Antibody variants against a type I restriction modification DNA specificity domain-containing protein

The target was a type I restriction modification DNA specificity domain-containing protein, or possibly one domain of it: MTRYRFDQIAENSTAKKKPEDSDRERYVGLEHLDPGTLEVTRWGAEVTPKGDKLLMKKGDVLFGRRRAYQKKVGIAPFDGIFSAHGMVLRPKADVVDPMFFPFFISSDMFLDEAIRVSVGSLSPTANWKDLRTLEFDLPSPGKQRELAGILSEAESLKGHYRKLLTTCDDVVKSQFGRRRCAA

The starting antibody Fv had these heavy (HC) and light (LC) chains, each numbered sequentially: VH: QVQLVQSGAEVKKPGSSVKVSCKASGGTFKYYYISWVRQAPGQGLEYLGEVLMFFDYTNYNKKFKGRVTITADKSTSTAYMELSSLRSEDTAVYYCAREDPWTPTGGGPENYWGQGTMVTVSS VL: DVVMTQSPLSLPVTLGQPASISCRSSQSLVEYDGDNFLNWFQQRPGQSPRRLIYKASNRDSGVPDRFSGSGSGTDFTLKISRVEAEDVGVYYCMQSFSVNYTFGQGTKLEIK

Everything said here about structures and binding comes from computational prediction, and none of it was measured.

The first mutant, HC L52I/LC D35A, left predicted binding essentially unchanged. Isoleucine at HC 52 lay against target P98 and M99 just as leucine had. Alanine at LC 35 gave up a salt bridge to target K143 but also removed a negative charge near target E146, so the two effects may have cancelled. The starting design remained the current lead.

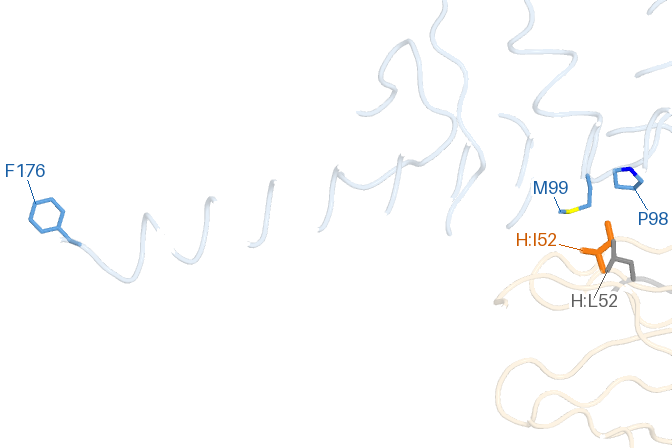
HC L52I near target P98 and M99, with the old side chain in gray, the new one in orange and target residues in blue. In every panel, a dashed line is a polar contact in that particular model; a bond that most other predictions lack is treated as absent in the text.

With HC W102F/LC N100R, predicted affinity increased. Phenylalanine at HC 102 kept the tryptophan's contact with target S152. LC N100 had no consistent partner, whereas the longer, positively charged arginine formed a salt bridge with target D94. That pairing is a plausible source of the gain, although neither change was tested alone. Both were carried forward.

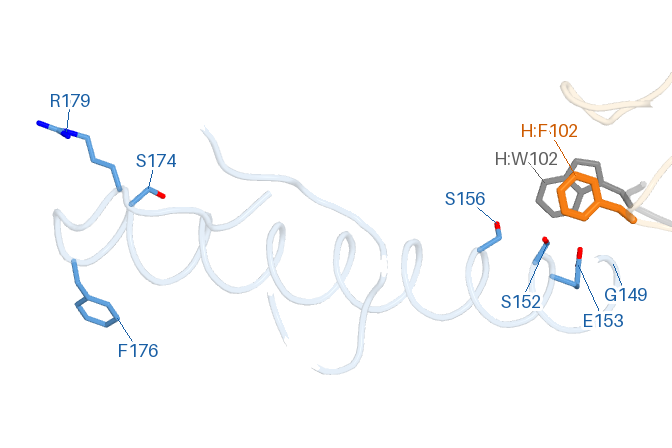
HC W102F with nearby target residues, including G149, S152 and E153.

LC F97Y made no appreciable difference to predicted binding and was not kept. Either ring rested on target S140, and the hydrogen bond between the backbones of LC 97 and target G142 persisted. The added hydroxyl found no partner of its own.

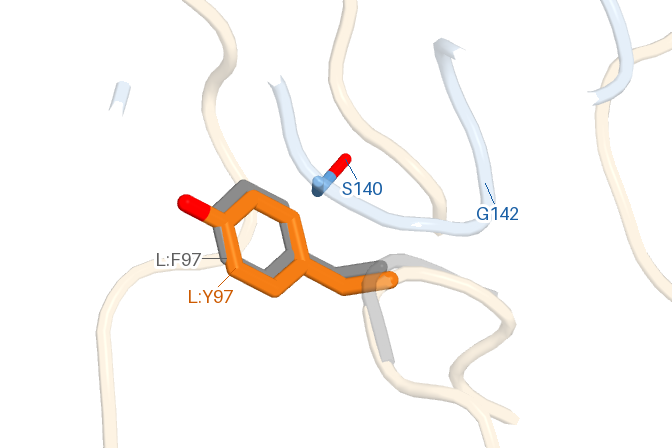
LC F97Y beside target S140 and G142.

The mutant LC F37L/F97Y was a far poorer predicted binder than the current lead. LC F37 had covered target G142 and K143 in a helix, but leucine reached only G142, and LC 97 lost its backbone hydrogen bond to that glycine. Since LC F97Y alone had been harmless, the loss pointed to LC F37L, by itself or in combination. A broad, flat ring may fit especially well over the surface that a helical glycine leaves open.

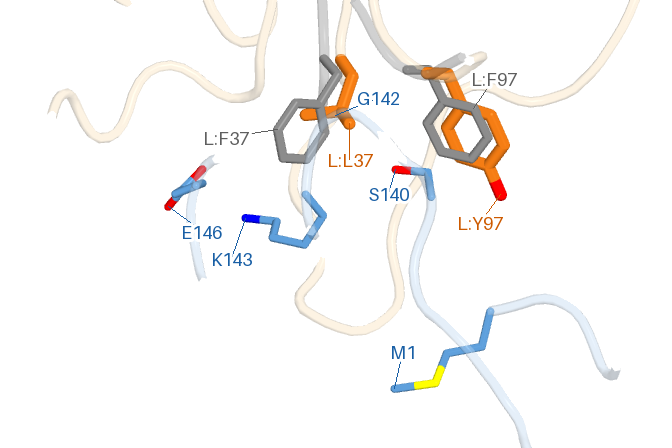
LC F37L/F97Y around target S140, G142, K143 and E146.

HC Y57F/G107W was favored by the calculation. The tyrosine at HC 57 had touched target A93 and P98, while phenylalanine settled against G59, P91 and P98, a largely nonpolar patch suited to a ring without a hydroxyl. Nearby, HC F55 traded target M99 for G59 and I75. At HC 107, glycine had only grazed target G142 and R145, whereas tryptophan lay against E146. Better packing at either site could explain the result, and the double mutant became the current lead.

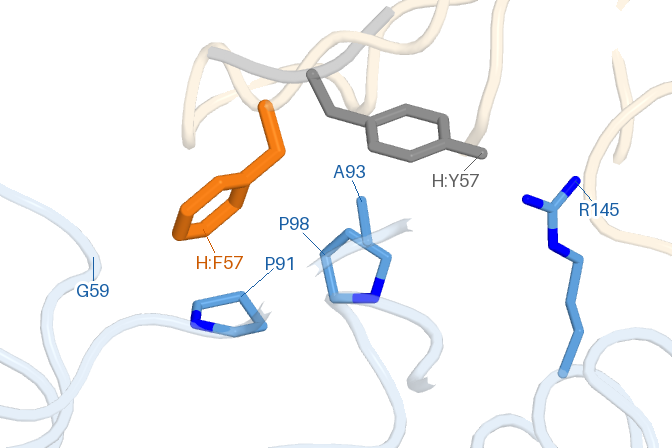
HC Y57F among target G59, P91, A93, P98 and R145.

For HC F57L/LC V99Y, predicted affinity decreased sharply. Leucine at HC 57 still touched target P98 but no longer reached G59 or P91. Tyrosine at LC 99 kept the valine's contacts with target D94 and P141 and added A93. Lost packing at the first site and extra bulk at the second could both have contributed, and neither change was kept.

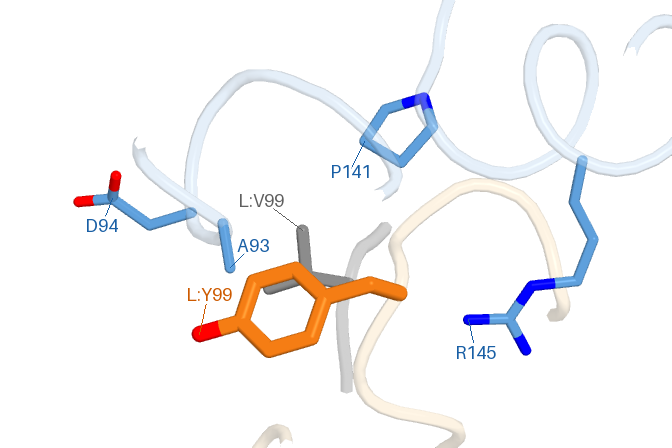
LC V99Y near target A93, D94, P141 and R145.

The single change HC E110L improved predicted binding. Neither glutamate nor leucine at this position in the third HC loop made lasting contact with the target, so the contacts did not explain the gain. The change joined the current lead.

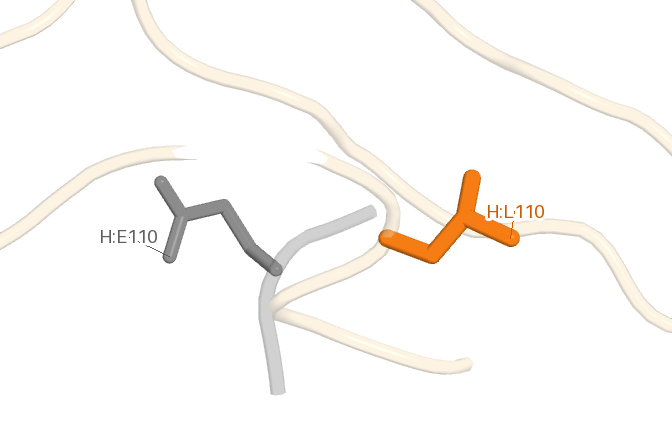
HC E110L, with the old binder overlaid on the new pose and no target residue close enough to be drawn.

Tried on its own, LC V99Y was disfavored by the calculation. The tyrosine retained contact with target D94 and P141, added V95, and hydrogen bonded to the backbone at target A93 and D97. Additional contacts therefore did not guarantee a better design, perhaps because fitting a large ring against this loop carried a cost. The setback was smaller than for HC F57L/LC V99Y, suggesting that the leucine had also done harm, though the lead had changed in between.

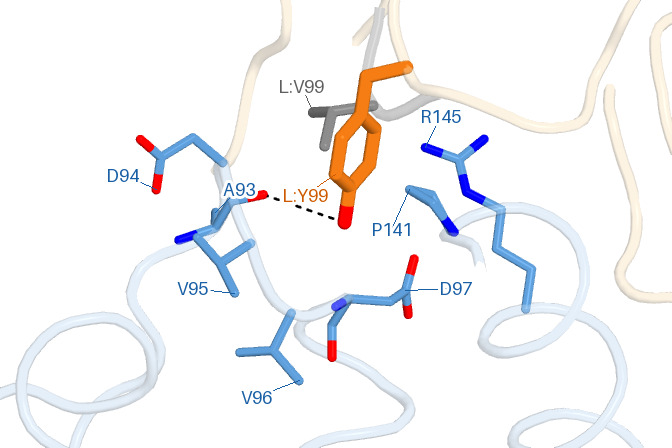
LC V99Y alongside target A93, D94, V95, D97 and P141.

LC E31A/F37Y was expected to reduce affinity greatly. LC E31 had hydrogen bonded to both the side chain and backbone of target S140 while lying against P139 and K143. Alanine, with no polar side chain to offer, merely brushed K143. Tyrosine at LC 37 preserved the ring's contacts and added a hydrogen bond to target E146, yet the antibody shifted on the target. Losing the glutamate's anchoring is a likely cause, but the tyrosine may share the blame.

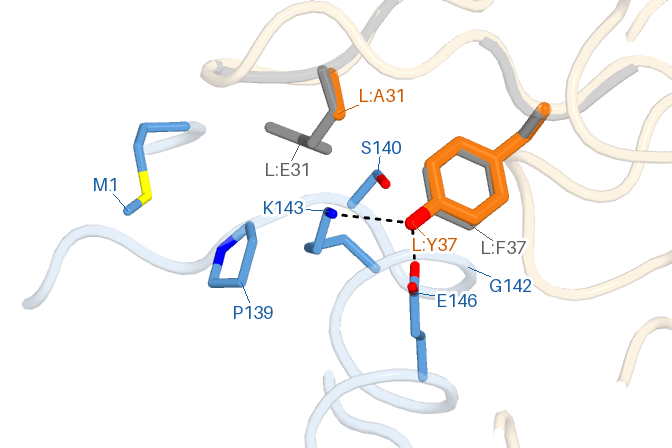
LC E31A/F37Y with target P139, S140, G142, K143 and E146.

Predicted binding for LC K55E/V99K was reduced. Reversing the charge at LC 55 replaced a salt bridge to target E146 with an encounter between negative charges. Lysine at LC 99 kept the valine's contacts and formed a salt bridge with target D94, but LC R100 lost its own bridge to that residue. The lysine thus seemed only to take over an existing interaction, and the current lead stayed in place.

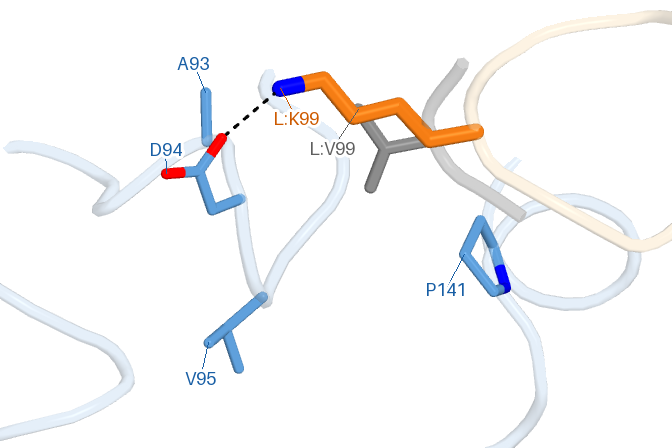
LC V99K next to target A93, D94, V95 and P141.

LC F97D was neither favored nor disfavored by the calculation. Aspartate hydrogen bonded to target S140, where the ring had simply rested, and the backbone bond to target G142 survived. Some contacts elsewhere rearranged, including the loss of that between HC W107 and target E146, with no clear net effect. The change was not adopted.

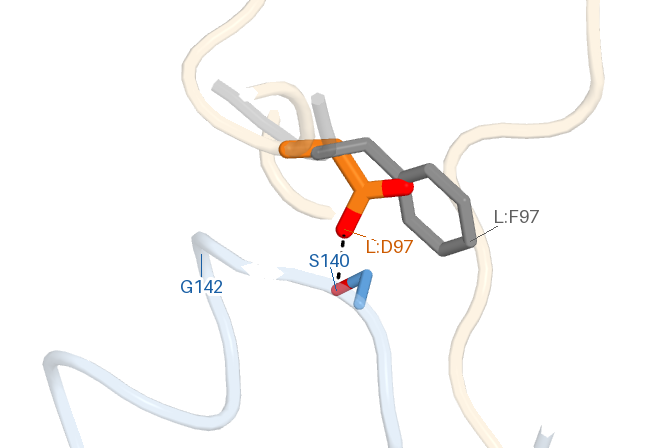
LC F97D beside target S140 and G142.

After HC F102Y, predicted affinity stayed about level. Phenylalanine had leaned on target I150, while tyrosine leaned on E146, one turn away along the same helix. Either ring seemed acceptable here, and the current lead kept phenylalanine.

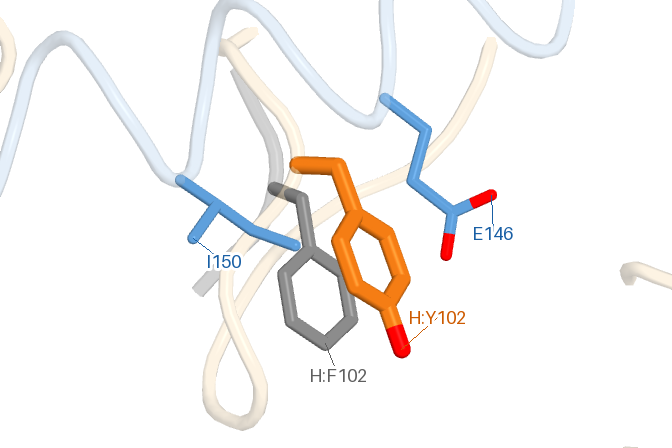
HC F102Y with target E146 and I150.

HC E99K/LC K55N gave a poorer predicted binder. HC E99 had packed against target R145 and formed a salt bridge with it, whereas lysine, sharing the arginine's charge, only skimmed target G149. The shorter, neutral asparagine at LC 55 lost the salt bridge to target E146. New contacts elsewhere, including a hydrogen bond from the HC G108 backbone to target E146, apparently could not make up for the missing charge pairs.

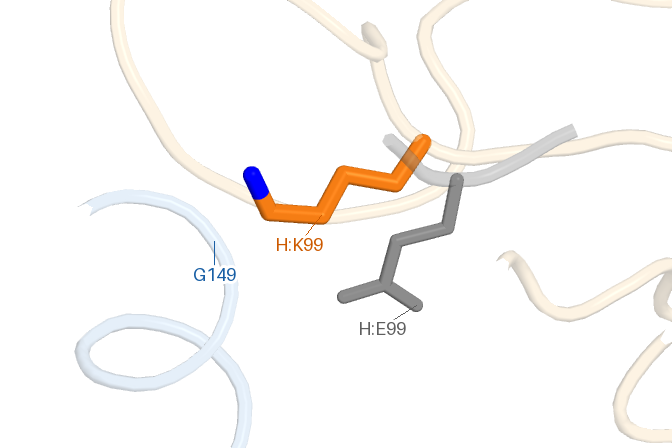
HC E99K near target G149, with the old binder overlaid on the new pose.

The pair HC E50Y/P101Y left predicted binding about the same. At HC 50, a salt bridge to target R145 gave way to packing against P98. At HC 101, contact moved from target M99 to G149 and S152, and elsewhere HC N59 gained a hydrogen bond to target D94. These additions may have offset the lost bridge. Neither change was carried forward.

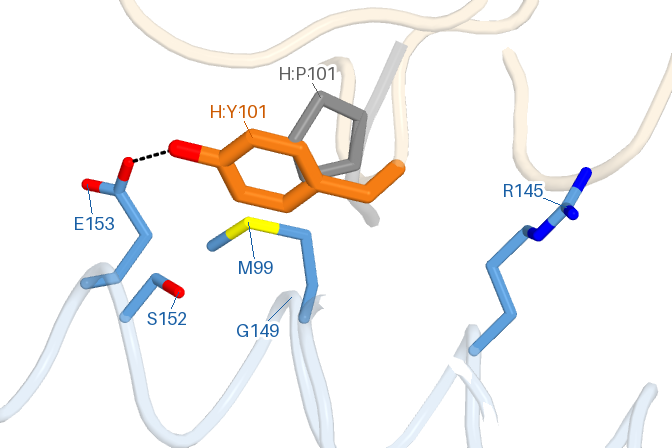
HC P101Y among target M99, R145, G149, S152 and E153.

With LC F97S, predicted affinity was effectively unchanged, and the current lead was retained. Serine gave up the packing against target S140 but maintained the backbone hydrogen bond to G142. Together with the tyrosine and aspartate results, this suggested that LC 97 contributed mainly through its backbone.

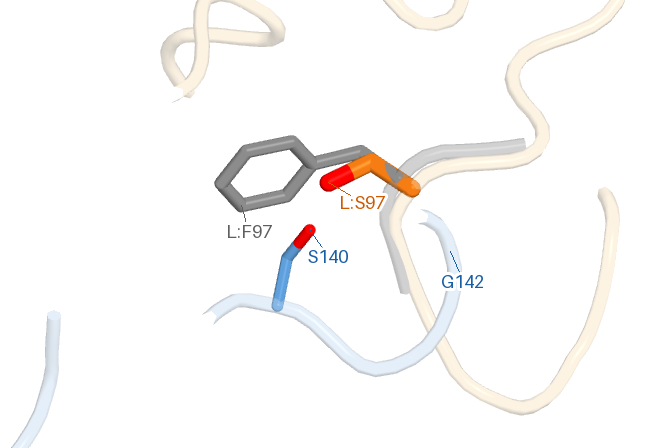
LC F97S beside target S140 and G142.

LC D33S/F37D was strongly disfavored by the calculation. Serine at LC 33 made a hydrogen bond to target K143 in place of a salt bridge. Aspartate at LC 37 scarcely reached target G142 and K143, which the phenylalanine had covered. LC E31 also lost its contacts with target P139 and the S140 backbone, so the pair appeared to loosen the grip of the first LC loop more widely.

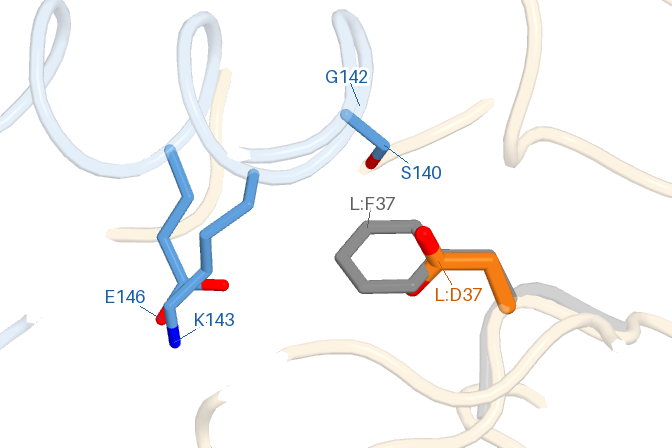
LC F37D facing target S140, G142, K143 and E146.

For LC F37Y/F97L, predicted affinity decreased. Leucine preserved the contacts of LC 97, while tyrosine at LC 37 kept its packing and added hydrogen bonds to target K143 and E146. LC V99 lost contact with target D94, but the contacts offered no clear explanation. Given the tolerance at LC 97, the tyrosine is the likelier cause, perhaps because burying its hydroxyl cost more than the new bonds returned.

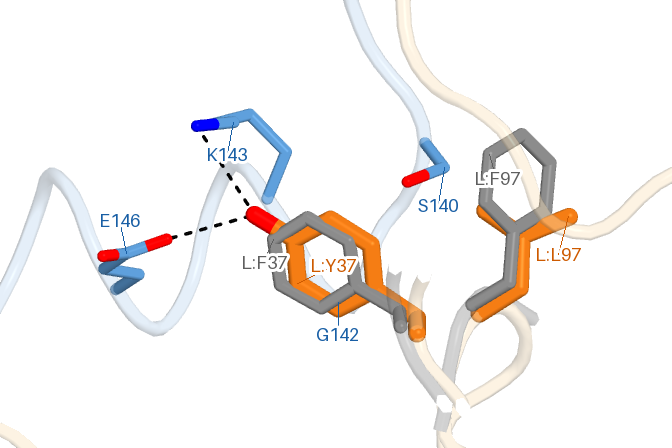
LC F37Y/F97L around target S140, G142, K143 and E146.

The best design overall carried HC Y57F/W102F/G107W/E110L and LC N100R, and was a far better predicted binder than the start, with a confidently modelled interface: VH: QVQLVQSGAEVKKPGSSVKVSCKASGGTFKYYYISWVRQAPGQGLEYLGEVLMFFDFTNYNKKFKGRVTITADKSTSTAYMELSSLRSEDTAVYYCAREDPFTPTGWGPLNYWGQGTMVTVSS VL: DVVMTQSPLSLPVTLGQPASISCRSSQSLVEYDGDNFLNWFQQRPGQSPRRLIYKASNRDSGVPDRFSGSGSGTDFTLKISRVEAEDVGVYYCMQSFSVRYTFGQGTKLEIK

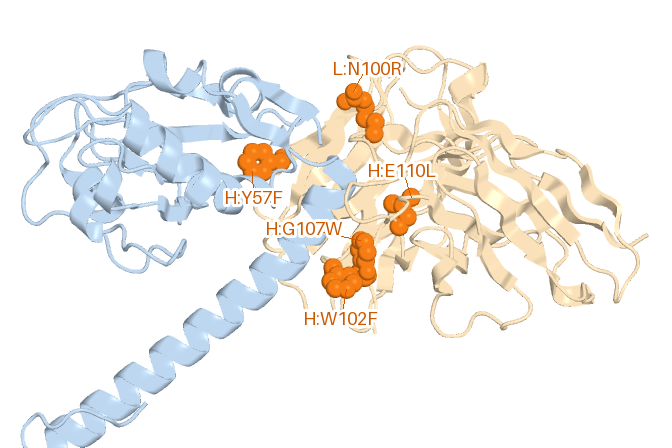
The whole final complex, with the target in pale blue, the binder in pale orange and side chains that differ from the start as orange spheres.

Taken together, the predictions favored a close fit to the target stretch from P139 to E146. That meant phenylalanine at LC 37 over target G142 and K143, and glutamate at LC 31 hydrogen bonding to target S140. They also favored complementary charges: LC D33 for target K143, HC E99 for target R145, LC K55 for target E146 and, on a neighboring loop, LC R100 for target D94. Aromatic packing completed the interface, with HC F57 on target P91 and P98 and HC W107 against the helix. Most of these preferences were inferred from paired changes, so their individual weights remain uncertain. Leucine at HC 110 was favored on its own, without a steady target contact.

There was room for variation at LC 97, where the backbone bond seemed to matter most, and among aromatic residues at HC 102. The salt bridges from LC D35 and HC E50 also appeared replaceable in the combinations tried. The predictions argued against shrinking the rings at LC 37 or HC 57, adding polarity at LC 37, trimming LC E31, putting tyrosine or lysine in place of the compact LC V99, and removing or reversing the charges at HC 99 and LC 55.